Scientist: The starting design is an antibody Fv, numbered sequentially along its heavy chain (HC) and light chain (LC): VH: EVQLVESGGGLIQPGGSLRLSCSASEFTLGDVDMTWVRQAPGKGLEWVSIILSDGDTSYADSVKGRFSISRDDSRNTLYLQMNSLRAEDTAVYYCARGSPLIIYIGGPTPLDIWGQGTMVTVSS VL: QSALTQPPSASGSPGQSVTISCTGTRSDIIEDDFLSWYQQHPGKAPKLIISEVSKRPSGVPARFSGSKSGNRASLTVSGLQTEDEADYYCSSVDFSTNSLVFGTGTKVTVL

Its target is the bacterial RNA-binding protein KhpA: MSHNKHNDDSDLTGLVEYIAKSLVDDPTQVKVRRRDSNNAVILELKVAPQDTGRIIGKGGRVANAIRNLLRVGESDSRSKRVILKIQ

Modelled complex:
């Protein structure tokens, strides 16, 4: 494992990717892209079309659980919000 | 059908209290962000308060300390407790659901389902 | 004062296009992911018609389109119909207060 774990918010990209690959039928189509704004870090998650429903879940329940896991993994000292967008 | 129905509005004197209810059908309130928005007669939309799916709450400055948002997960019902009411609180109050399709960590989402509104009139 | 400013009114004839602007008073209030538009007919609740600047929820006609340039967002209603006569509000997230902000509102009249 040669990746630098203290490269600020890059660890969140890896976390989302890991969770998504664990939940989908086709992990080879999981892609996570990071985009920054003044007030937020935006993680864009793309999955195979047949997997979108698994990632969102009934009433957004699965997607919200992913959000809560990301919130637990954040440092209290971080100033930017993290936004997860699916597709 | 996904639906929100507000109730509990009415006429109240300044300084009085009122509790609004918002019943949700066909989705679980605790899974999404829920918001109160008000609209004074002939005026625009004003955000009032939000309760996030994790239970964190936020309030507009104009109501902070006087209004309290809460939810009862067992009844799938959202509440707005309004105390120390003033004439400027006169408005139609809407409850609204944050879209479950856009996931924000620590922030509100667009409001994809709205109730019909309940009228609150504060007048002596 | 609202952090999002709109013209108070706009009008067009049936079949024409109407464009409504939404301008942020702060540079950080209009972001691609957080800009929405709501339509409200008299006596009715608002309805979400655009999210993320330009995305239409299911059931919203294609004649509604949104765009953004810098600190200004726009809603365009093309092929104007009589049922498009309504009030329109832009909205965004204010992360400093963890709140939604609504624009000042625009009344669209179909002539």

How does it sit? Residues without a chain label will be the target's.

Colleague: CDR-H3 pairs backbones with a target strand, HC I103 with L84 and HC I105 with V82, while their side chains lie against a helix. HC D31 and HC D54 form salt bridges with R61 and R71, and the light chain meets R35, N39, R81, I83 and K85. All structures and binding effects here are computed, with no experimental test.

Scientist: LC F34, in CDR-L1, rests against I83. What does LC F34L do?

Colleague: Predicted binding is much stronger, and this becomes the running best. Leucine keeps the I83 contact, LC E31 joins it, and the LC I30 backbone bonds to N39, although two hydrogen bonds to R81 disappear. The smaller side chain probably lets the loop settle closer.

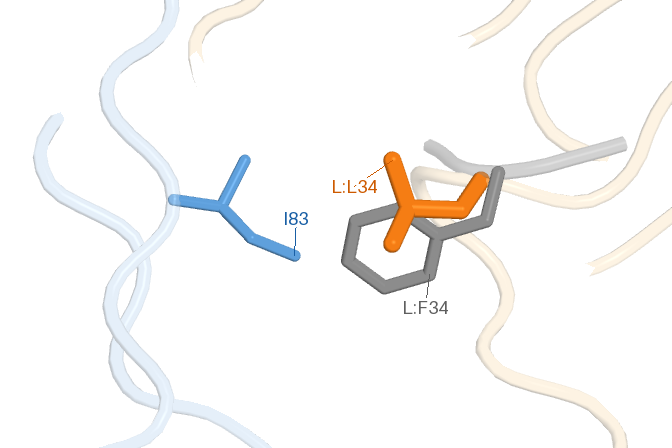
LC F34L beside I83, with the old side chain gray, the new one orange and target residues blue. Here and below, any dashes link polar atoms that lie close in one sampled model; the discussion ignores those that don't recur across predictions.

Scientist: HC L52 touches R67, LC D33 bridges R35 and K85, and LC E52 also pairs with K85. How about HC L52F + LC D33S + LC E52D?

Colleague: That is predicted to be very damaging. LC D52 keeps its salt bridge, but serine has no stable partner and phenylalanine only grazes R67 and R71. Removing an acid between two basic residues is a plausible cause, though not an isolated one.

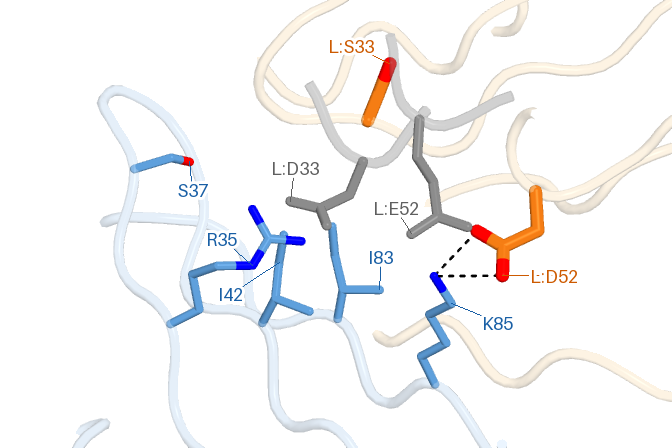
LC D33S + LC E52D near R35, I42 and K85.

Scientist: LC E31 hydrogen-bonds to S37 and leans on I83. What happens with LC E31T?

Colleague: Predicted binding is weaker. Threonine merely brushes N39, and is probably too short to reach glutamate's partners.

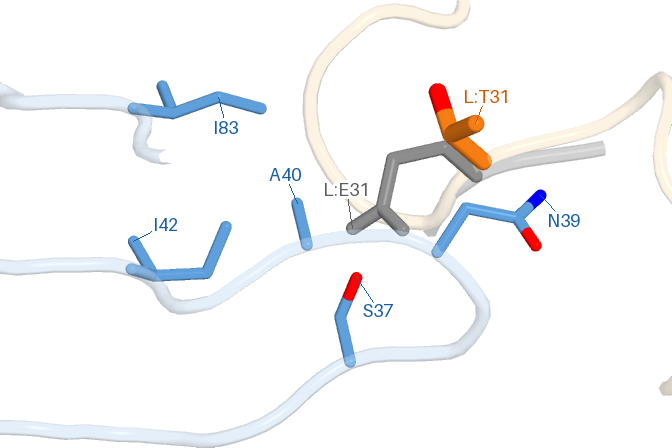
LC E31T with S37, N39 and I83.

Scientist: Consider HC D31T + HC I103V + LC D28R. HC D31 now touches G59, HC I103 contacts A63 and L84, and LC D28 skims N39.

Colleague: Predicted binding is far weaker. The complex cannot be placed reliably, so there are no contacts to show which substitution is responsible.

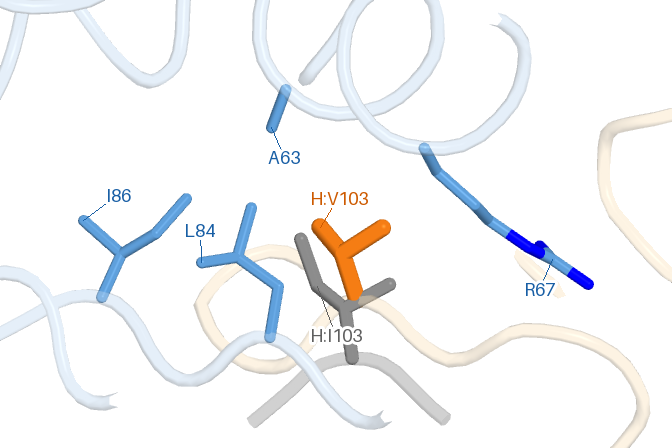
HC I103V among A63, R67, L84 and I86.

Scientist: In CDR-H3, HC L101 lies against I56 and I86 and pairs with the I86 backbone. And HC L101A?

Colleague: It is predicted to be highly damaging. Alanine hardly reaches either isoleucine, the pose shifts, and HC D56 loses its salt bridge to R71. This hydrophobic patch seems to need more than a methyl group.

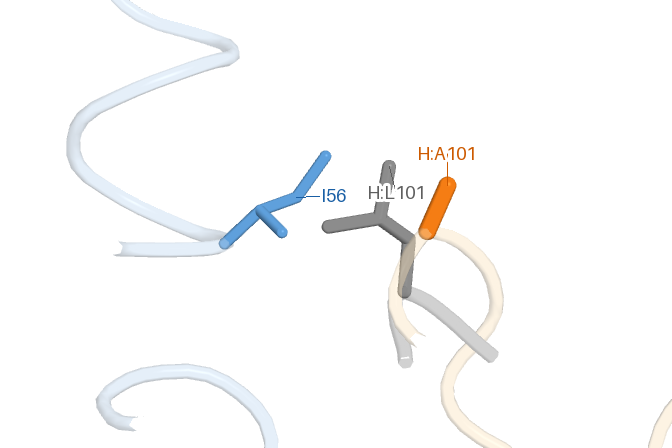
HC L101A near I56, with the old binder laid onto the new pose.

Scientist: The LC I30 backbone bonds to N39, LC L34 meets I83, and LC F95 covers N39 and R81. What of LC I30T + LC L34F + LC F95L?

Colleague: Predicted binding is much weaker, with no trustworthy pose. Reversing the earlier gain at LC position 34 probably contributes, but the other substitutions may too.

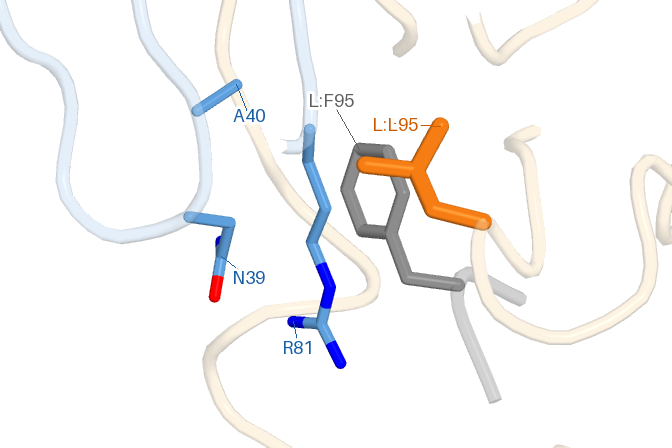
LC F95L by N39, A40 and R81, with the variant laid onto the earlier design's pose.

Scientist: Suppose the design is HC L52Q + LC E52Y + LC F95L, changing the residues that meet R67, K85, and N39 with R81, respectively.

Colleague: This is predicted to be severely damaging, and its placement is uncertain. Tyrosine cannot supply glutamate's charge opposite K85, but that is only a chemical guess at the cause.

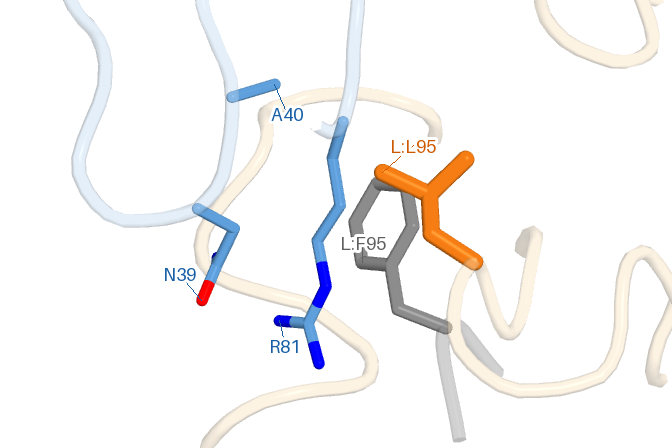
LC F95L with N39, A40 and R81, the variant superimposed on the earlier design's pose.

Scientist: What does LC F95A do alone, taking the CDR-L3 ring away from N39 and R81?

Colleague: Predicted binding becomes far weaker. Alanine scarcely contacts either residue, while LC I30 loses its bond to N39 and LC E31 leaves I83. The ring may both cover this surface and support neighboring CDR-L1.

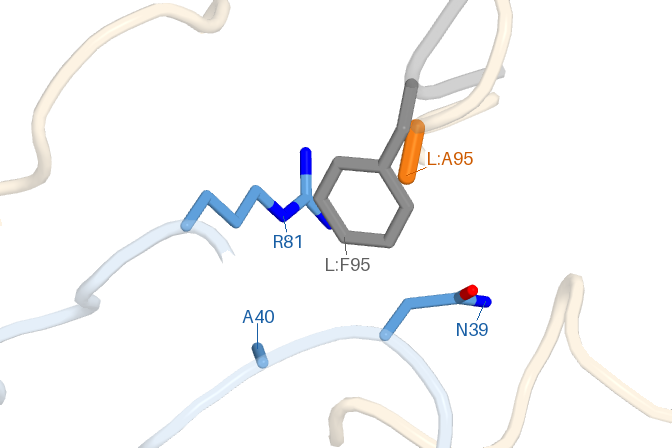
LC F95A facing N39, A40 and R81.

Scientist: HC G30 has no lasting contact, HC L101 holds I56 and I86, and HC I102 touches K85. How does HC G30S + HC L101F + HC I102F fare?

Colleague: The combination is predicted to be very damaging. HC F101 keeps I56 but loses I86, including the backbone bond, and neither HC F102 nor HC S30 finds a steady partner. Adjacent rings might disturb the strand pairing, though no single substitution can be blamed.

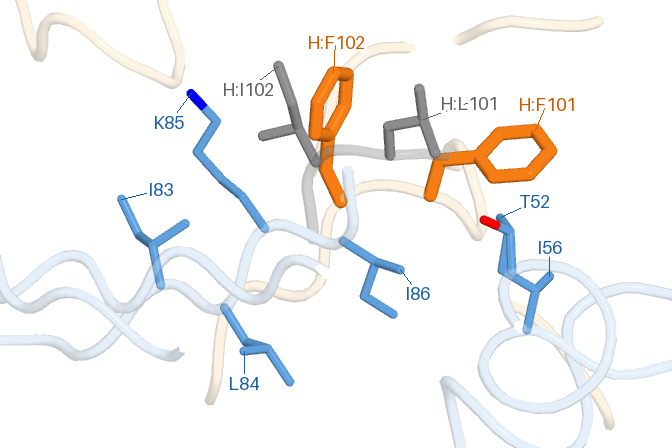
HC L101F + HC I102F near I56, K85 and I86.

Scientist: HC I105 sits against L70, R71 and V82, with backbone bonds to the last two. What about HC I105V?

Colleague: Predicted binding is stronger, so it joins LC F34L in the running best. Valine retains the V82 pairing, now meeting I66 and R67 and bonding through its backbone to R67, while HC P100 gains I56. Having one carbon fewer may help the loop fit against the helix.

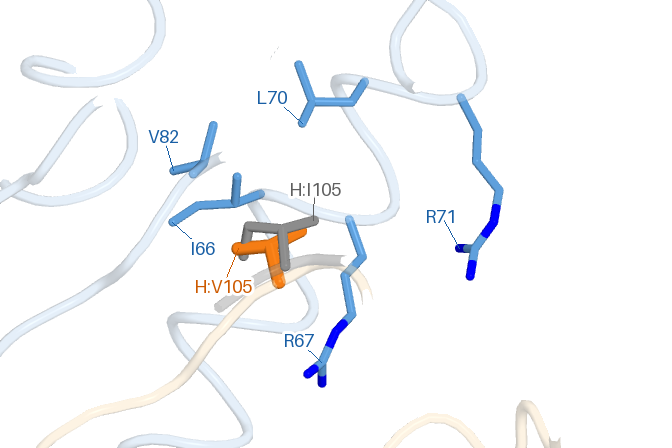
HC I105V amid I66, R67, L70, R71 and V82.

Scientist: With that valine against I66, R67 and V82, LC L34 on I83 and LC E52 paired with K85, what follows from HC V105I + LC L34Y + LC E52S?

Colleague: Much weaker predicted binding, without a dependable pose. The design replaces both favorable residues and removes an acid facing K85, any of which could matter.

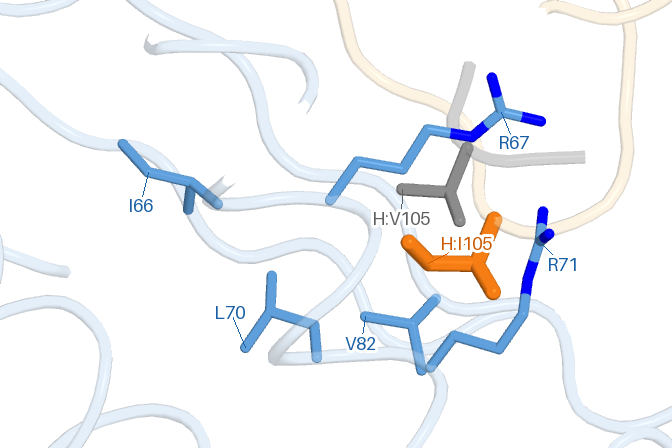
HC V105I beside I66, R67 and V82.

Scientist: LC D28 only grazes N39 and R81. What is the effect of LC D28F?

Colleague: It is predicted to be strongly damaging, and no reliable arrangement emerges. The aspartate's faint contacts do not explain so large a change.

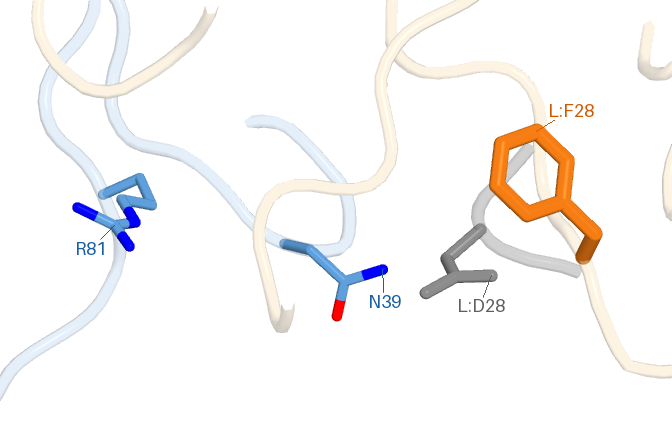
LC D28F near N39 and R81.

Scientist: Take HC L29V + HC G98P + HC I103L. The first two positions lack steady target contacts, while HC I103 meets G59, A63 and L84.

Colleague: This design is predicted to be advantageous, and all three substitutions enter the running best. HC L103 keeps A63 and the L84 pairing and adds N64 and R67. HC D31 gains R61 and HC V32 gains G60 and N64, although CDR-H2 gives up its R67 contacts and a bond to N64. Leucine may fit the helix better while the other two reshape the loops, but their shares cannot be separated.

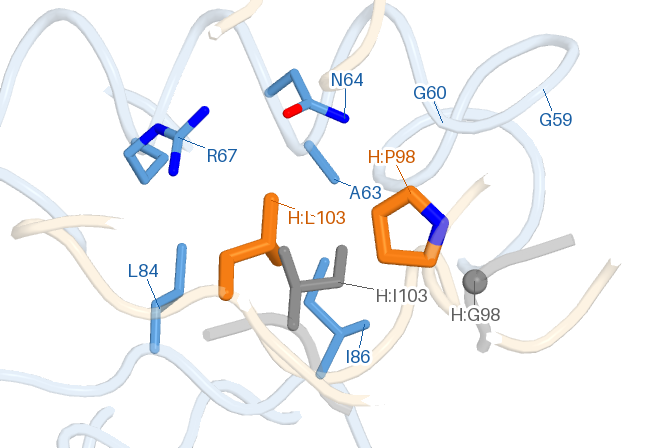
HC I103L + HC G98P with A63, N64, R67 and L84.

Scientist: HC L103 has those contacts, HC V105 now meets L70, R71 and V82, and LC L34 remains on I83. What if they revert, as HC L103I + HC V105I + LC L34F?

Colleague: Predicted binding is far weaker. The backbone pairing survives, but the HC I103 side chain contacts only R67, HC Y104 leaves I83, and LC D28 loses a salt bridge it has acquired with R81. That suggests side-chain fit matters even when the strands stay paired.

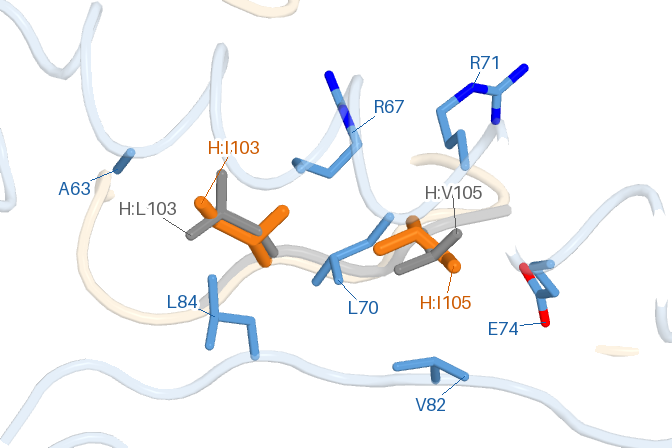
HC V105I + HC L103I along A63, R67, L70, R71, V82 and L84.

Scientist: HC V32, in CDR-H1, rests on G60 and N64. How about HC V32T?

Colleague: It is predicted to be tolerated, leaving the running best unchanged. Threonine lightly touches G59 and N64, and the HC D31 backbone gains a bond to N64, perhaps offsetting the lost packing.

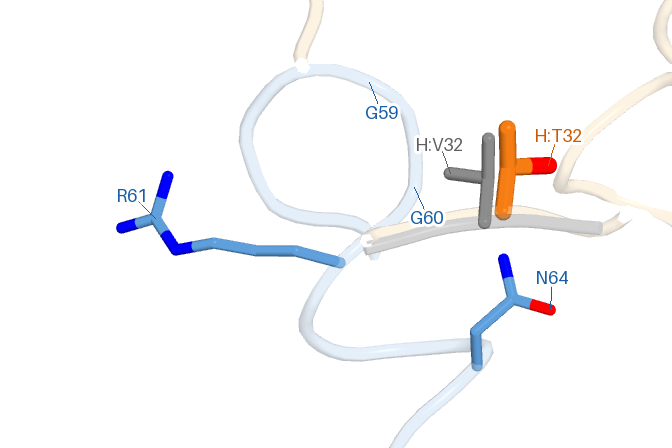
HC V32T next to G59, G60, R61 and N64.

Scientist: HC D33 pairs with R67, LC D28 pairs with R81, and LC F95 covers N39 and R81. What does HC D33E + LC D28T + LC F95D give?

Colleague: Predicted binding is much weaker. HC E33 keeps its salt bridge, and LC D95 bonds to N39 and pairs with R81. However, LC T28 has no stable contact, and LC I30 loses its backbone bonds to N38 and N39. As with alanine, removing the ring may unsettle CDR-L1, although this design does not isolate that effect.

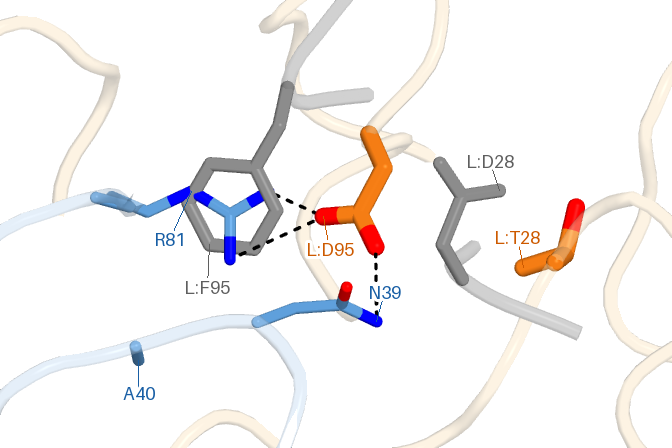
LC F95D + LC D28T by N39, A40 and R81.

Scientist: And LC D28Y alone, replacing that partner of R81?

Colleague: Predicted binding is about the same, so the running best keeps aspartate. Tyrosine makes no lasting contact, and other contacts with N39, I83 and K85 lapse. The salt bridge appears dispensable. Why phenylalanine fares so differently is unclear, though it is introduced into a different heavy-chain background.

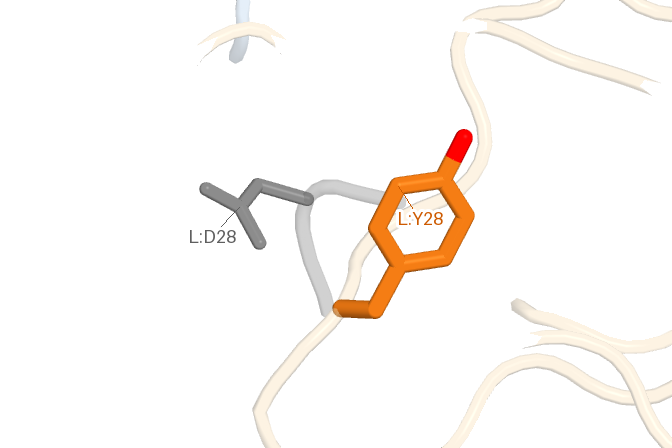
LC D28Y, with the old binder laid onto the new pose and no target residue close enough to draw.

Scientist: HC L101 still lies against I56 and I86. What does HC L101F do by itself?

Colleague: The substitution is predicted to be tolerated, and is not carried forward. Phenylalanine keeps both contacts and the I86 backbone bond, though LC D28 loses R81 and LC E31 loses its bond to A40. The patch seems to accept either large hydrophobic residue, so the earlier loss with this substitution probably involves its companions or the background.

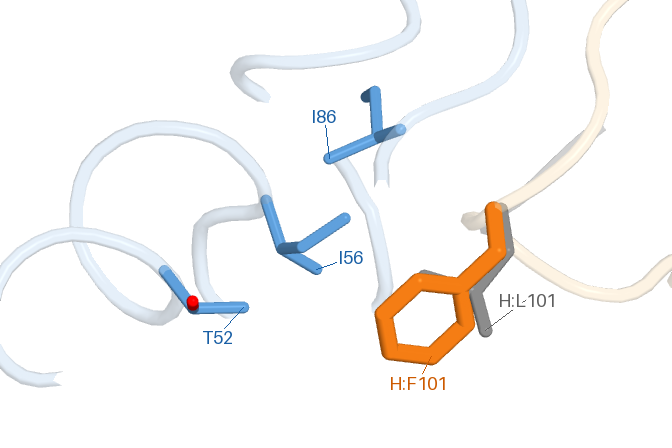
HC L101F with T52, I56 and I86.

Scientist: Which design is best overall?

Colleague: The one carrying HC L29V + HC G98P + HC I103L + HC I105V + LC F34L, with a confidently modeled interface and much stronger predicted binding than the start: VH: EVQLVESGGGLIQPGGSLRLSCSASEFTVGDVDMTWVRQAPGKGLEWVSIILSDGDTSYADSVKGRFSISRDDSRNTLYLQMNSLRAEDTAVYYCARPSPLILYVGGPTPLDIWGQGTMVTVSS VL: QSALTQPPSASGSPGQSVTISCTGTRSDIIEDDLLSWYQQHPGKAPKLIISEVSKRPSGVPARFSGSKSGNRASLTVSGLQTEDEADYYCSSVDFSTNSLVFGTGTKVTVL

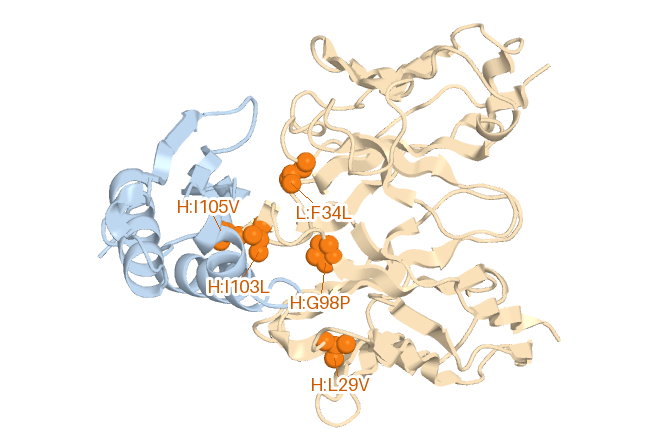
The whole final complex, with the target pale blue, the binder pale orange and side chains that differ from the start as orange spheres.

Scientist: So what does this target want from a binder?

Colleague: The predictions favor a CDR-H3 whose HC positions 101, 103 and 105 pair with the backbones of I86, L84 and V82 and carry well-fitted hydrophobic side chains. That means leucine or phenylalanine at HC 101, valine at HC 105, and leucine at HC 103, the last supported only together with HC V29 and HC P98. On the light chain they favor LC L34 against I83, the reach of LC E31 toward S37, and the LC F95 ring over N39 and R81.

Around that core, acids meet the target's basic residues: HC D33 faces R67, HC D54 and HC D56 face R71, LC D33 faces R35 and K85, and LC E52 faces K85. Keeping them looks prudent, though none is tested alone. The predictions argue against alanine at HC 101 or LC 95, threonine at LC 31 and phenylalanine at LC 34. They also call for care at LC 28, where a ring can be very damaging despite sparse contacts.